# Substitutions in an antibody Fv against a Helicobacter HP0268 domain

The surface covered by this antibody Fv spanned a helix, several strands and their neighbouring loops on an HP0268 domain-containing protein from Helicobacter. It mixed hydrophobic side chains with charged and polar ones. All structures and statements about binding here came from computation, not from experiment.

Target sequence: MDIKLAREHINQKPVKIAIKKLEEMLEAKKTDIFYCDKENSHKEITNLIEYFAKKGKHAYCREVRYGLDEGDYMYEIHIM

Starting Fv: VH: EVQLVESGGGLVQPGGSLRLSCAASGFIFRYGYIHWVRQAPGKGLEWVGWINQREGSADYADSVKGRFTISADTSKNTAYLQMNSLRAEDTAVYYCARGRFFFAYWGQGTLVTVSS VL: DIQMTQSPSSLSASVGDRVTITCRASQDIYDLLAWYQQKPGKAPKLLIYSGDTLASGVPSRFSGSGSGTDFTLTISSLQPEDFATYYCQQSDGDTVTFGQGTKVEIK

Modelled complex:
């Protein structure tokens, strides 16, 4: 199962990564907060949440704005 | 438009300290990642470290761990590289770059020379 | 640490030649690889990300291929403005590492 990480610029494609690989990178870099692209479907976000739930962790998701236009948002994910 | 501007480079003696700044604009600084990458004269690129501005967490290459500290001030949209116990091999152009995995945005670089 | 080995270290080619630069990772890095171009006195410029994706504004004569451990940057028809040093970079491990660089000289 894959997830799209937030793009660095509107003209770039989001990086797609396996959720297992993302988990490994979060552990290696000792980070609990990351950003997912707006193009992730509801199902893709749900899969992410369920993946961490099976590991006994809670993935909290909220929209954050990085610009003034309505389309300038991404998902902040906090793993607890 | 994303812009990164380094400053604070100069001549410093071995054992000295220097703080570099990376002023950022064109994106919401708090939700980003800043890397420092250096290049010794005539040599290749070497990653120095990075910071996750939201968490304030940073990590470093082994060659600088314990001597360099990366920090960020989100109220000033600026990342910092504090360099302590400088050595001749730290002589390089220092770039800041923005990105999670790949660096589309780089500053112009600032030269640090460590010499007696 | 993940070592990135570029080949060749330098090359000379004529305008119009097809140029191929390779990069080998010491372990599987999936597609977490980028290629950069650097001209003297300038910051590196991103050419290719995610192994094969052309960055915005980069001419289509540049292409990337490969996954896992073996990656290739190709310039299909070398132009005078392509005189530069090229670097690969991985972001899979705990740290970021660059290849040692490949200097391309135009005959």
């Amino acid at each position: 199962m894959d997830i799209k990480l937030a793009r660095e610029h509107i003209n770039q494609k989001p990086v797609k990564i396996a959720i297992k690989k993302l988990e490994e990178m979060l552990e290696a870099k000792k980070t609990d907060i990351f950003y997912c692209d707006k193009e992730n479907s509801h199902k893709e976000i749900t899969n992410l949440i369920e993946y961490f739930a099976k590991k006994g962790k809670h993935a909290y998701c909220r929209e954050v704005r990085y610009g003034l236009d309505e389309g300038d948002y991404m998902y902040e994910i906090h793993i607890m | 438009e994303v812009q990164l501007v380094e400053s604070g480079g100069g001549l410093v003696q071995p054992g000295g300290s220097l703080r570099l700044s990376c002023a950022a604009s064109g994106f919401i600084f708090r939700y980003g990642y800043i890397h420092w990458v250096r290049q010794a004269p005539g040599k290749g690129l070497e990653w120095v470290g990075w910071i996750n501005q939201r968490e304030g967490s940073a990590d470093y290459a082994d060659s600088v761990k314990g001597r360099f500290t990366i920090s960020a001030d989100t109220s000033k949209n600026t990342a910092y590289l504090q360099m302590n116990s400088l050595r001749a091999e730290d002589t390089a152009v220092y770039y800041c770059a923005r990105g999670r995995f790949f660096f589309a945005y780089w500053g112009q670089g600032t030269l640090v020379t460590v010499s007696s | 640490d993940i070592q990135m080995t570029q080949s060749p270290s330098s090359l000379s080619a004529s305008v119009g030649d097809r140029v191929t630069i390779t990069c080998r990772a010491s372990q599987d890095i999936y597609d977490l690889l980028a290629w950069y171009q650097q001209k003297p006195g300038k910051a590196p410029k991103l050419l290719i990300y995610s192994g094969d994706t052309l960055a915005s504004g980069v001419p289509s004569r540049f292409s990337g291929s490969g996954s896992g451990t073996d990656f290739t940057l190709t310039i299909s028809s070398l132009q005078p403005e392509d005189f530069a040093t090229y670097y690969c970079q991985q972001s899979d491990g705990d740290t970021v590492t660059f290849g040692q660089g490949t200097k391309v000289e135009i005959k």

Residues were numbered sequentially along each chain, not by an antibody scheme, and binder residues are marked heavy or light. Each step made one substitution in the current lead, the best design up to that point, and was compared with it.

## Step 1: Light D94V

Light D94V strengthened predicted binding and became the current lead. In CDR-L3, aspartate had only grazed target Ala28 and Lys29, whereas valine packed against Lys29, probably suiting the hydrocarbon stem of that lysine. Heavy Asp59 also gained a salt bridge to the same lysine, while some heavy-chain packing on target Ile33 and Tyr35 was lost, so the benefit may not have been purely local.

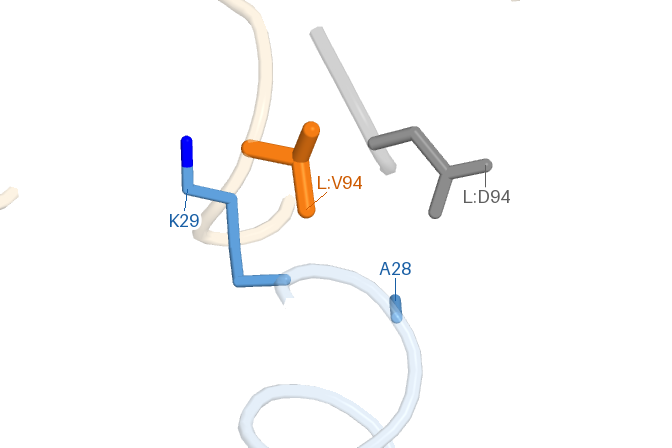
Light D94V beside target Ala28 and Lys29, with the old side chain gray, the new one orange and target residues blue. Throughout, dashed lines are the polar contacts of just the one model drawn; the text goes by what most predictions agree on, which may be fewer bonds.

## Step 2: Heavy E55D

Predicted binding was essentially unchanged by heavy E55D, and the lead stood. The CDR-H2 glutamate had packed on target Thr31, which the shorter aspartate scarcely reached. In this design, that contact apparently counted for little.

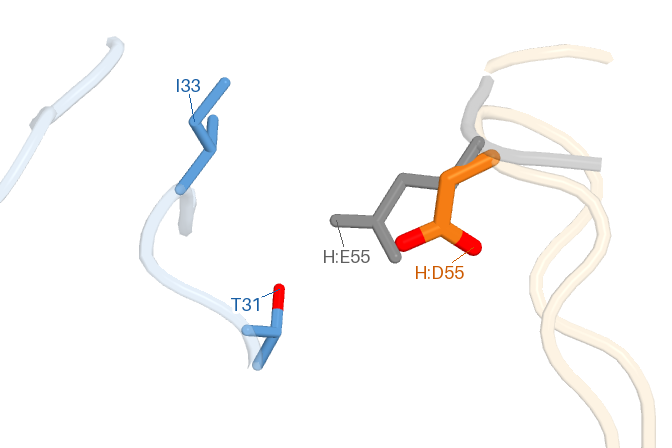
Heavy E55D near target Thr31 and Ile33.

## Step 3: Heavy R100F

With heavy R100F, predicted binding grew stronger, and the substitution was carried forward. The CDR-H3 arginine had hydrogen-bonded to target Glu8 through its backbone. Phenylalanine instead packed on target Leu5 and Lys29, whose nonpolar parts plausibly suited an aromatic ring. Heavy Ile28 and Tyr33 gained hydrogen bonds to the backbone of target Tyr66 and Ile33, respectively, although the heavy Asp59 salt bridge disappeared.

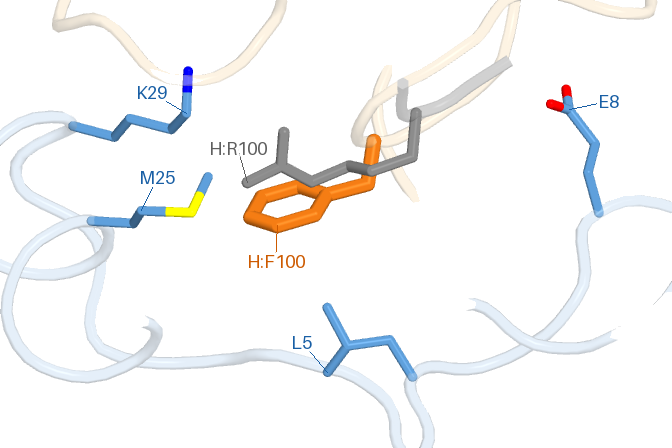
Heavy R100F among target Leu5, Glu8, Met25 and Lys29.

## Step 4: Heavy E55D

Heavy E55D, made this time in the lead containing heavy Phe100, weakened predicted binding. Here the glutamate had hydrogen-bonded to target Thr31 and to the backbone of target Asp32 and Ile33. Aspartate kept only packing on Ile33, and heavy Arg98 lost its salt bridge to target Glu8. The extra methylene of glutamate seemed to matter once it supported a hydrogen-bond network, which would explain the contrast with step 2.

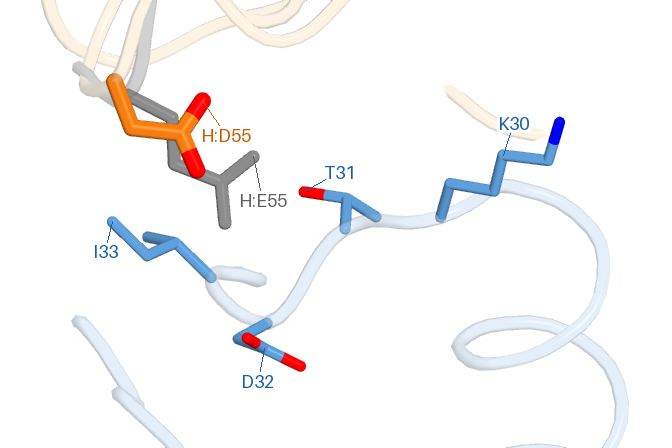
Heavy E55D alongside target Lys30, Thr31, Asp32 and Ile33.

## Step 5: Heavy F100I

Predicted binding became much weaker with heavy F100I. Isoleucine gave up the packing on target Leu5 and Lys29 and merely brushed target Glu8, while heavy Tyr33 and Trp50 also lost contacts. Hydrophobicity alone was evidently insufficient: the site appeared to need the reach and flat face of the ring.

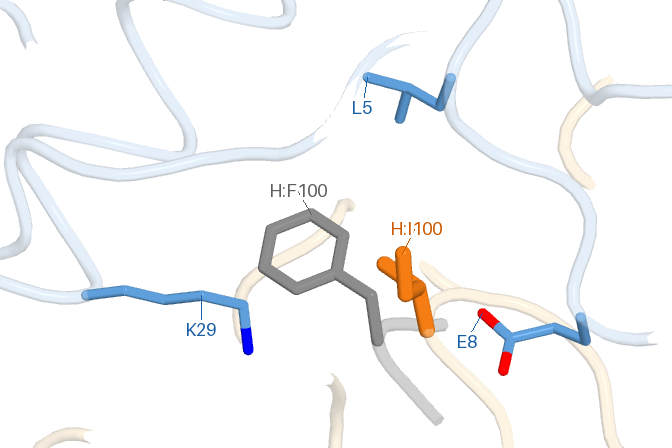
Heavy F100I with target Leu5, Glu8 and Lys29.

## Step 6: Heavy D59M

Heavy D59M sharply weakened predicted binding. This CDR-H2 aspartate had no persistent target contact in the current lead, and methionine made only glancing contact with target Ala28 and Lys29. Heavy Tyr33 lost its hold on target Ile33 and Tyr35, and heavy Trp50 its packing on target Thr31. The cost may therefore have been indirect, through disturbed neighbours or the removal of negative charge near a lysine.

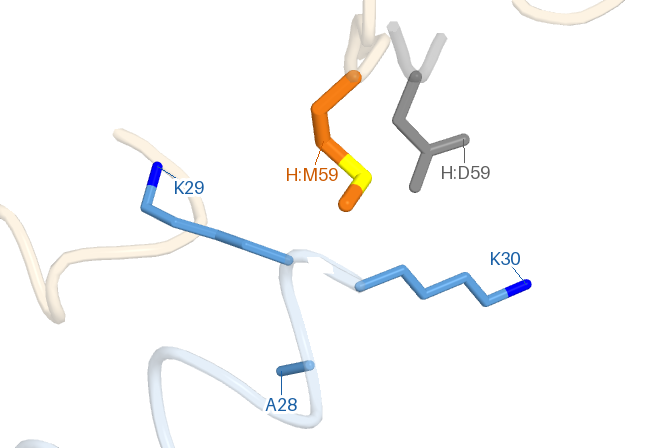
Heavy D59M near target Ala28, Lys29 and Lys30.

## Step 7: Light A55E

Light A55E gave stronger predicted binding and joined the current lead. Alanine in CDR-L2 had hardly touched target Gln12, but glutamate hydrogen-bonded to both His9 and Gln12 of that target loop. With no other contacts gained or lost, the likely explanation was a longer side chain bringing hydrogen-bond acceptors within reach of polar partners.

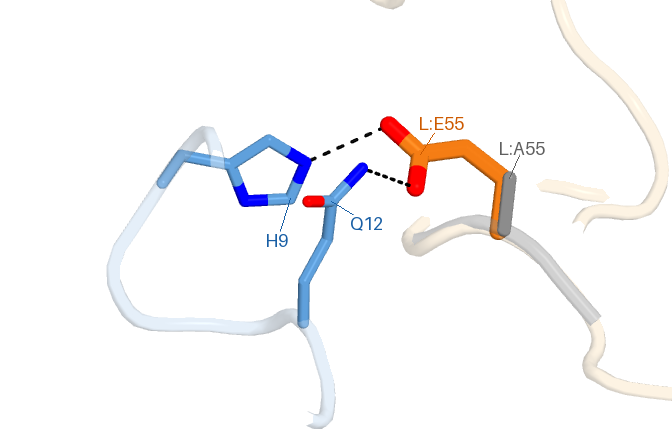
Light A55E beside target His9 and Gln12.

## Step 8: Heavy R30K

Heavy R30K left predicted binding about the same and was not retained. Both arginine and lysine at this CDR-H1 position made only marginal contact with target Tyr35. The exchange preserved the positive charge and had little interface to disturb.

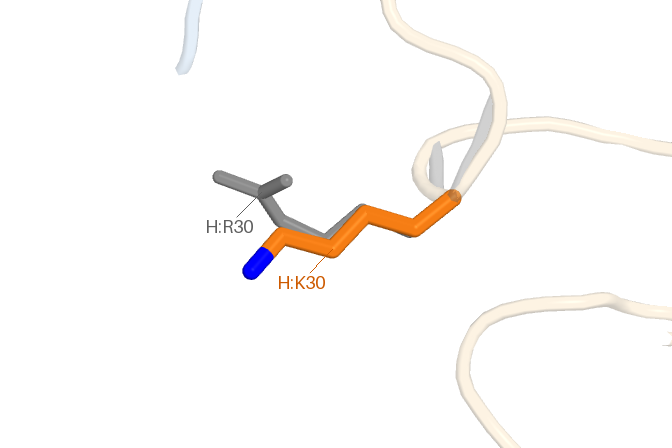
Heavy R30K, with no target residue close enough to be drawn.

## Step 9: Heavy N52Q

Weaker predicted binding followed heavy N52Q. The CDR-H2 asparagine had hydrogen-bonded to target Thr31 and the backbone of target Ile33. Glutamine made neither bond, and heavy Tyr33 and Glu55 lost their own bonds to that backbone. Despite a few new contacts elsewhere, the longer side chain probably placed its amide poorly for this closely spaced network.

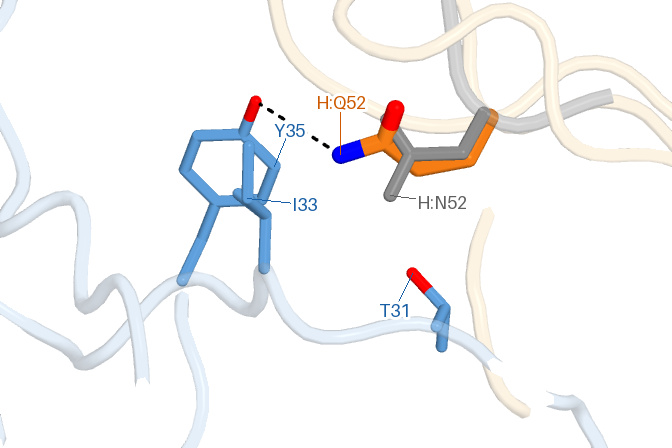
Heavy N52Q facing target Thr31, Ile33 and Tyr35.

## Step 10: Heavy R54Y

Heavy R54Y made predicted binding far weaker. The CDR-H2 arginine had packed on target Ile33 and Glu76 and formed a salt bridge with the latter, despite lying near the like charge of target Arg62. Tyrosine retained only the Ile33 packing, and heavy Glu55 lost a hydrogen bond to the target backbone. The salt bridge seemed to be worth more than relief from the nearby repulsion.

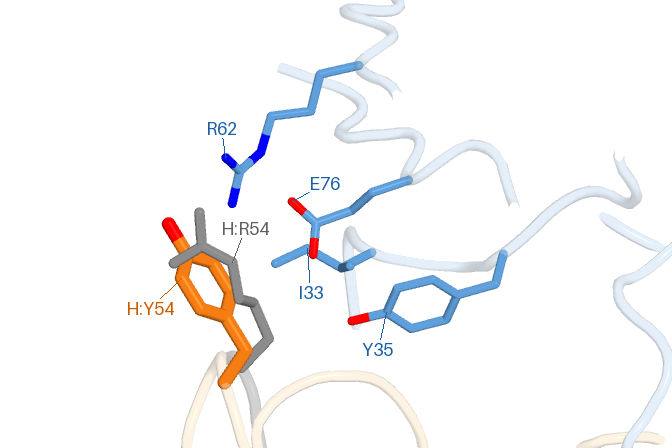
Heavy R54Y among target Ile33, Tyr35, Arg62 and Glu76.

## Step 11: Light D92Y

There was little change in predicted binding with light D92Y, so the lead kept its aspartate. This CDR-L3 substitution traded a salt bridge with target Lys21 for packing on target Met25, and light Val94 gained contact with target Ala28. Charge pairing and nonpolar packing appeared roughly interchangeable along this part of the helix.

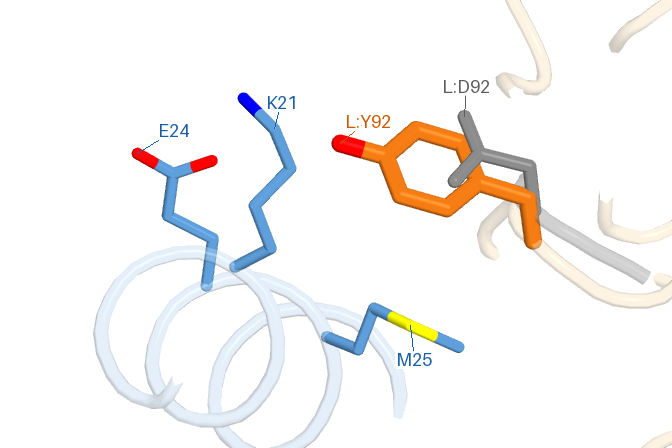
Light D92Y near target Lys21, Glu24 and Met25.

## Step 12: Heavy N52G

Predicted binding weakened with heavy N52G. Having no side chain, glycine lost the hydrogen bonds to target Thr31 and Ile33, and heavy Glu55 also lost contacts with both. Together with step 9, this suggested that the position needed an amide held at the length of asparagine.

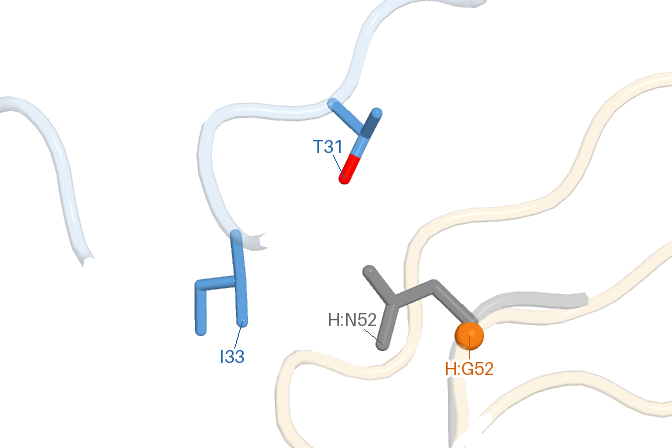
Heavy N52G beside target Thr31 and Ile33.

## Step 13: Heavy E55Y

Heavy E55Y produced much weaker predicted binding. Tyrosine packed on target Ile33 and Glu76 and hydrogen-bonded to the latter, but abandoned the glutamate's bonds to target Thr31 and the backbone of Asp32 and Ile33. Heavy Tyr31 also lost its packing on target Tyr35 and Met74. The new contacts apparently could not repay these losses, even with the like-charge approach to target Asp32 removed.

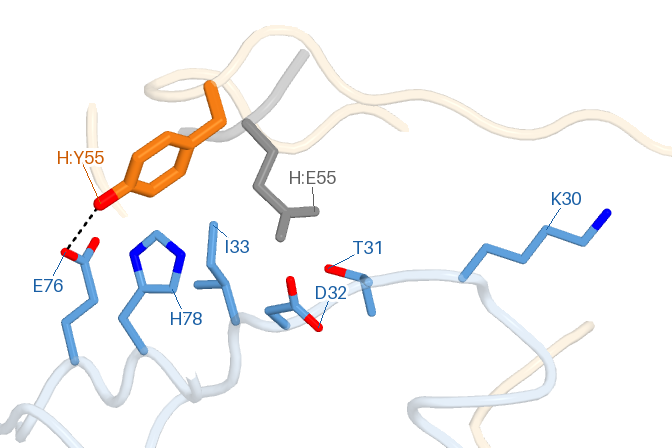
Heavy E55Y with target Thr31, Asp32, Ile33 and Glu76.

## Step 14: Light Y49L

Light Y49L resulted in weaker predicted binding. Leucine at this framework position still packed on target Gln12 but could not reproduce the tyrosine's hydrogen bond to the backbone of target Lys13. No other contacts changed, pointing to the missing hydroxyl as the probable cause.

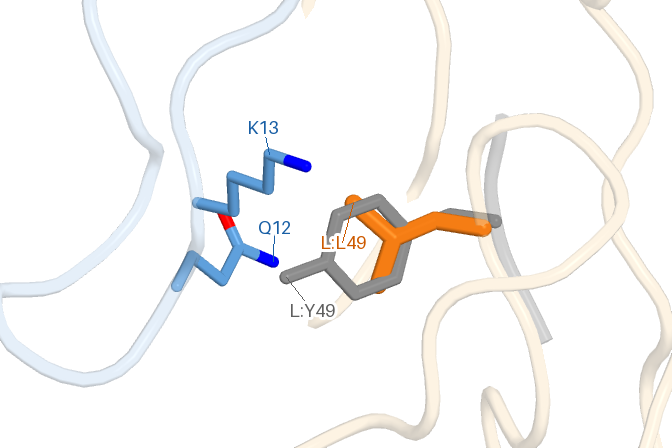
Light Y49L next to target Gln12 and Lys13.

## Step 15: Heavy Y33T

Predicted binding was greatly weakened by heavy Y33T. The CDR-H1 tyrosine had packed on target Tyr35 and hydrogen-bonded to the backbone of target Ile33, whereas threonine made no lasting contact. It kept a hydroxyl, but presumably on a side chain too short to reach the strand.

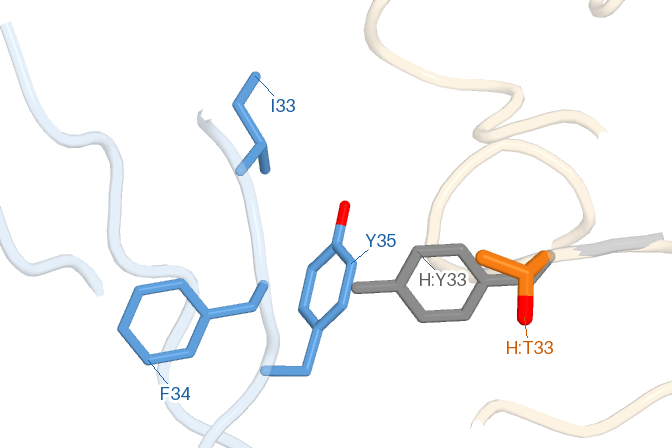
Heavy Y33T facing target Ile33, Phe34 and Tyr35.

## The resulting design

The best design combined light D94V, heavy R100F and light A55E. Its predicted binding was far stronger than that of the starting Fv, and its interface was modelled with confidence.

Final Fv: VH: EVQLVESGGGLVQPGGSLRLSCAASGFIFRYGYIHWVRQAPGKGLEWVGWINQREGSADYADSVKGRFTISADTSKNTAYLQMNSLRAEDTAVYYCARGFFFFAYWGQGTLVTVSS VL: DIQMTQSPSSLSASVGDRVTITCRASQDIYDLLAWYQQKPGKAPKLLIYSGDTLESGVPSRFSGSGSGTDFTLTISSLQPEDFATYYCQQSDGVTVTFGQGTKVEIK

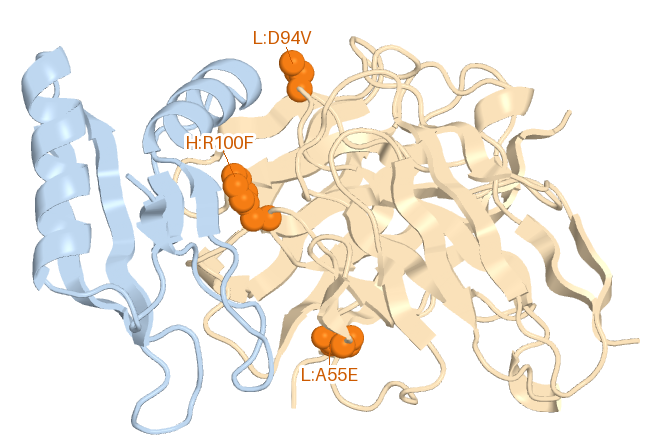
The whole final complex, with the target pale blue, the binder pale orange and side chains that differ from the start as orange spheres.

## What the target wanted from a binder

The predictions favored precisely placed hydrogen-bonding groups along target Thr31 to Ile33, supplied by heavy Tyr33, Asn52 and Glu55, with heavy Arg54 pairing with target Glu76. At the target's His9 to Lys13 loop, they favored the carboxylate of light Glu55 and the hydroxyl-bearing ring of light Tyr49.

Around target Leu5 and Lys29, they favored nonpolar packing from an aromatic ring at heavy 100 and a valine at light 94. Heavy Phe101 and Phe102 extended the hydrophobic contact to target Val15, and heavy Tyr31 covered target Tyr35, Val64 and Met74, although none of these was varied. Heavy 30 tolerated lysine, and light 92 accepted either a salt bridge or aromatic packing.

The models argued against changing the length of side chains in the hydrogen-bond network, replacing heavy Arg54 or Glu55 with tyrosine, and exchanging contacting aromatic rings for smaller side chains. They also favored keeping heavy Asp59, even though it had no steady target contact in the final design.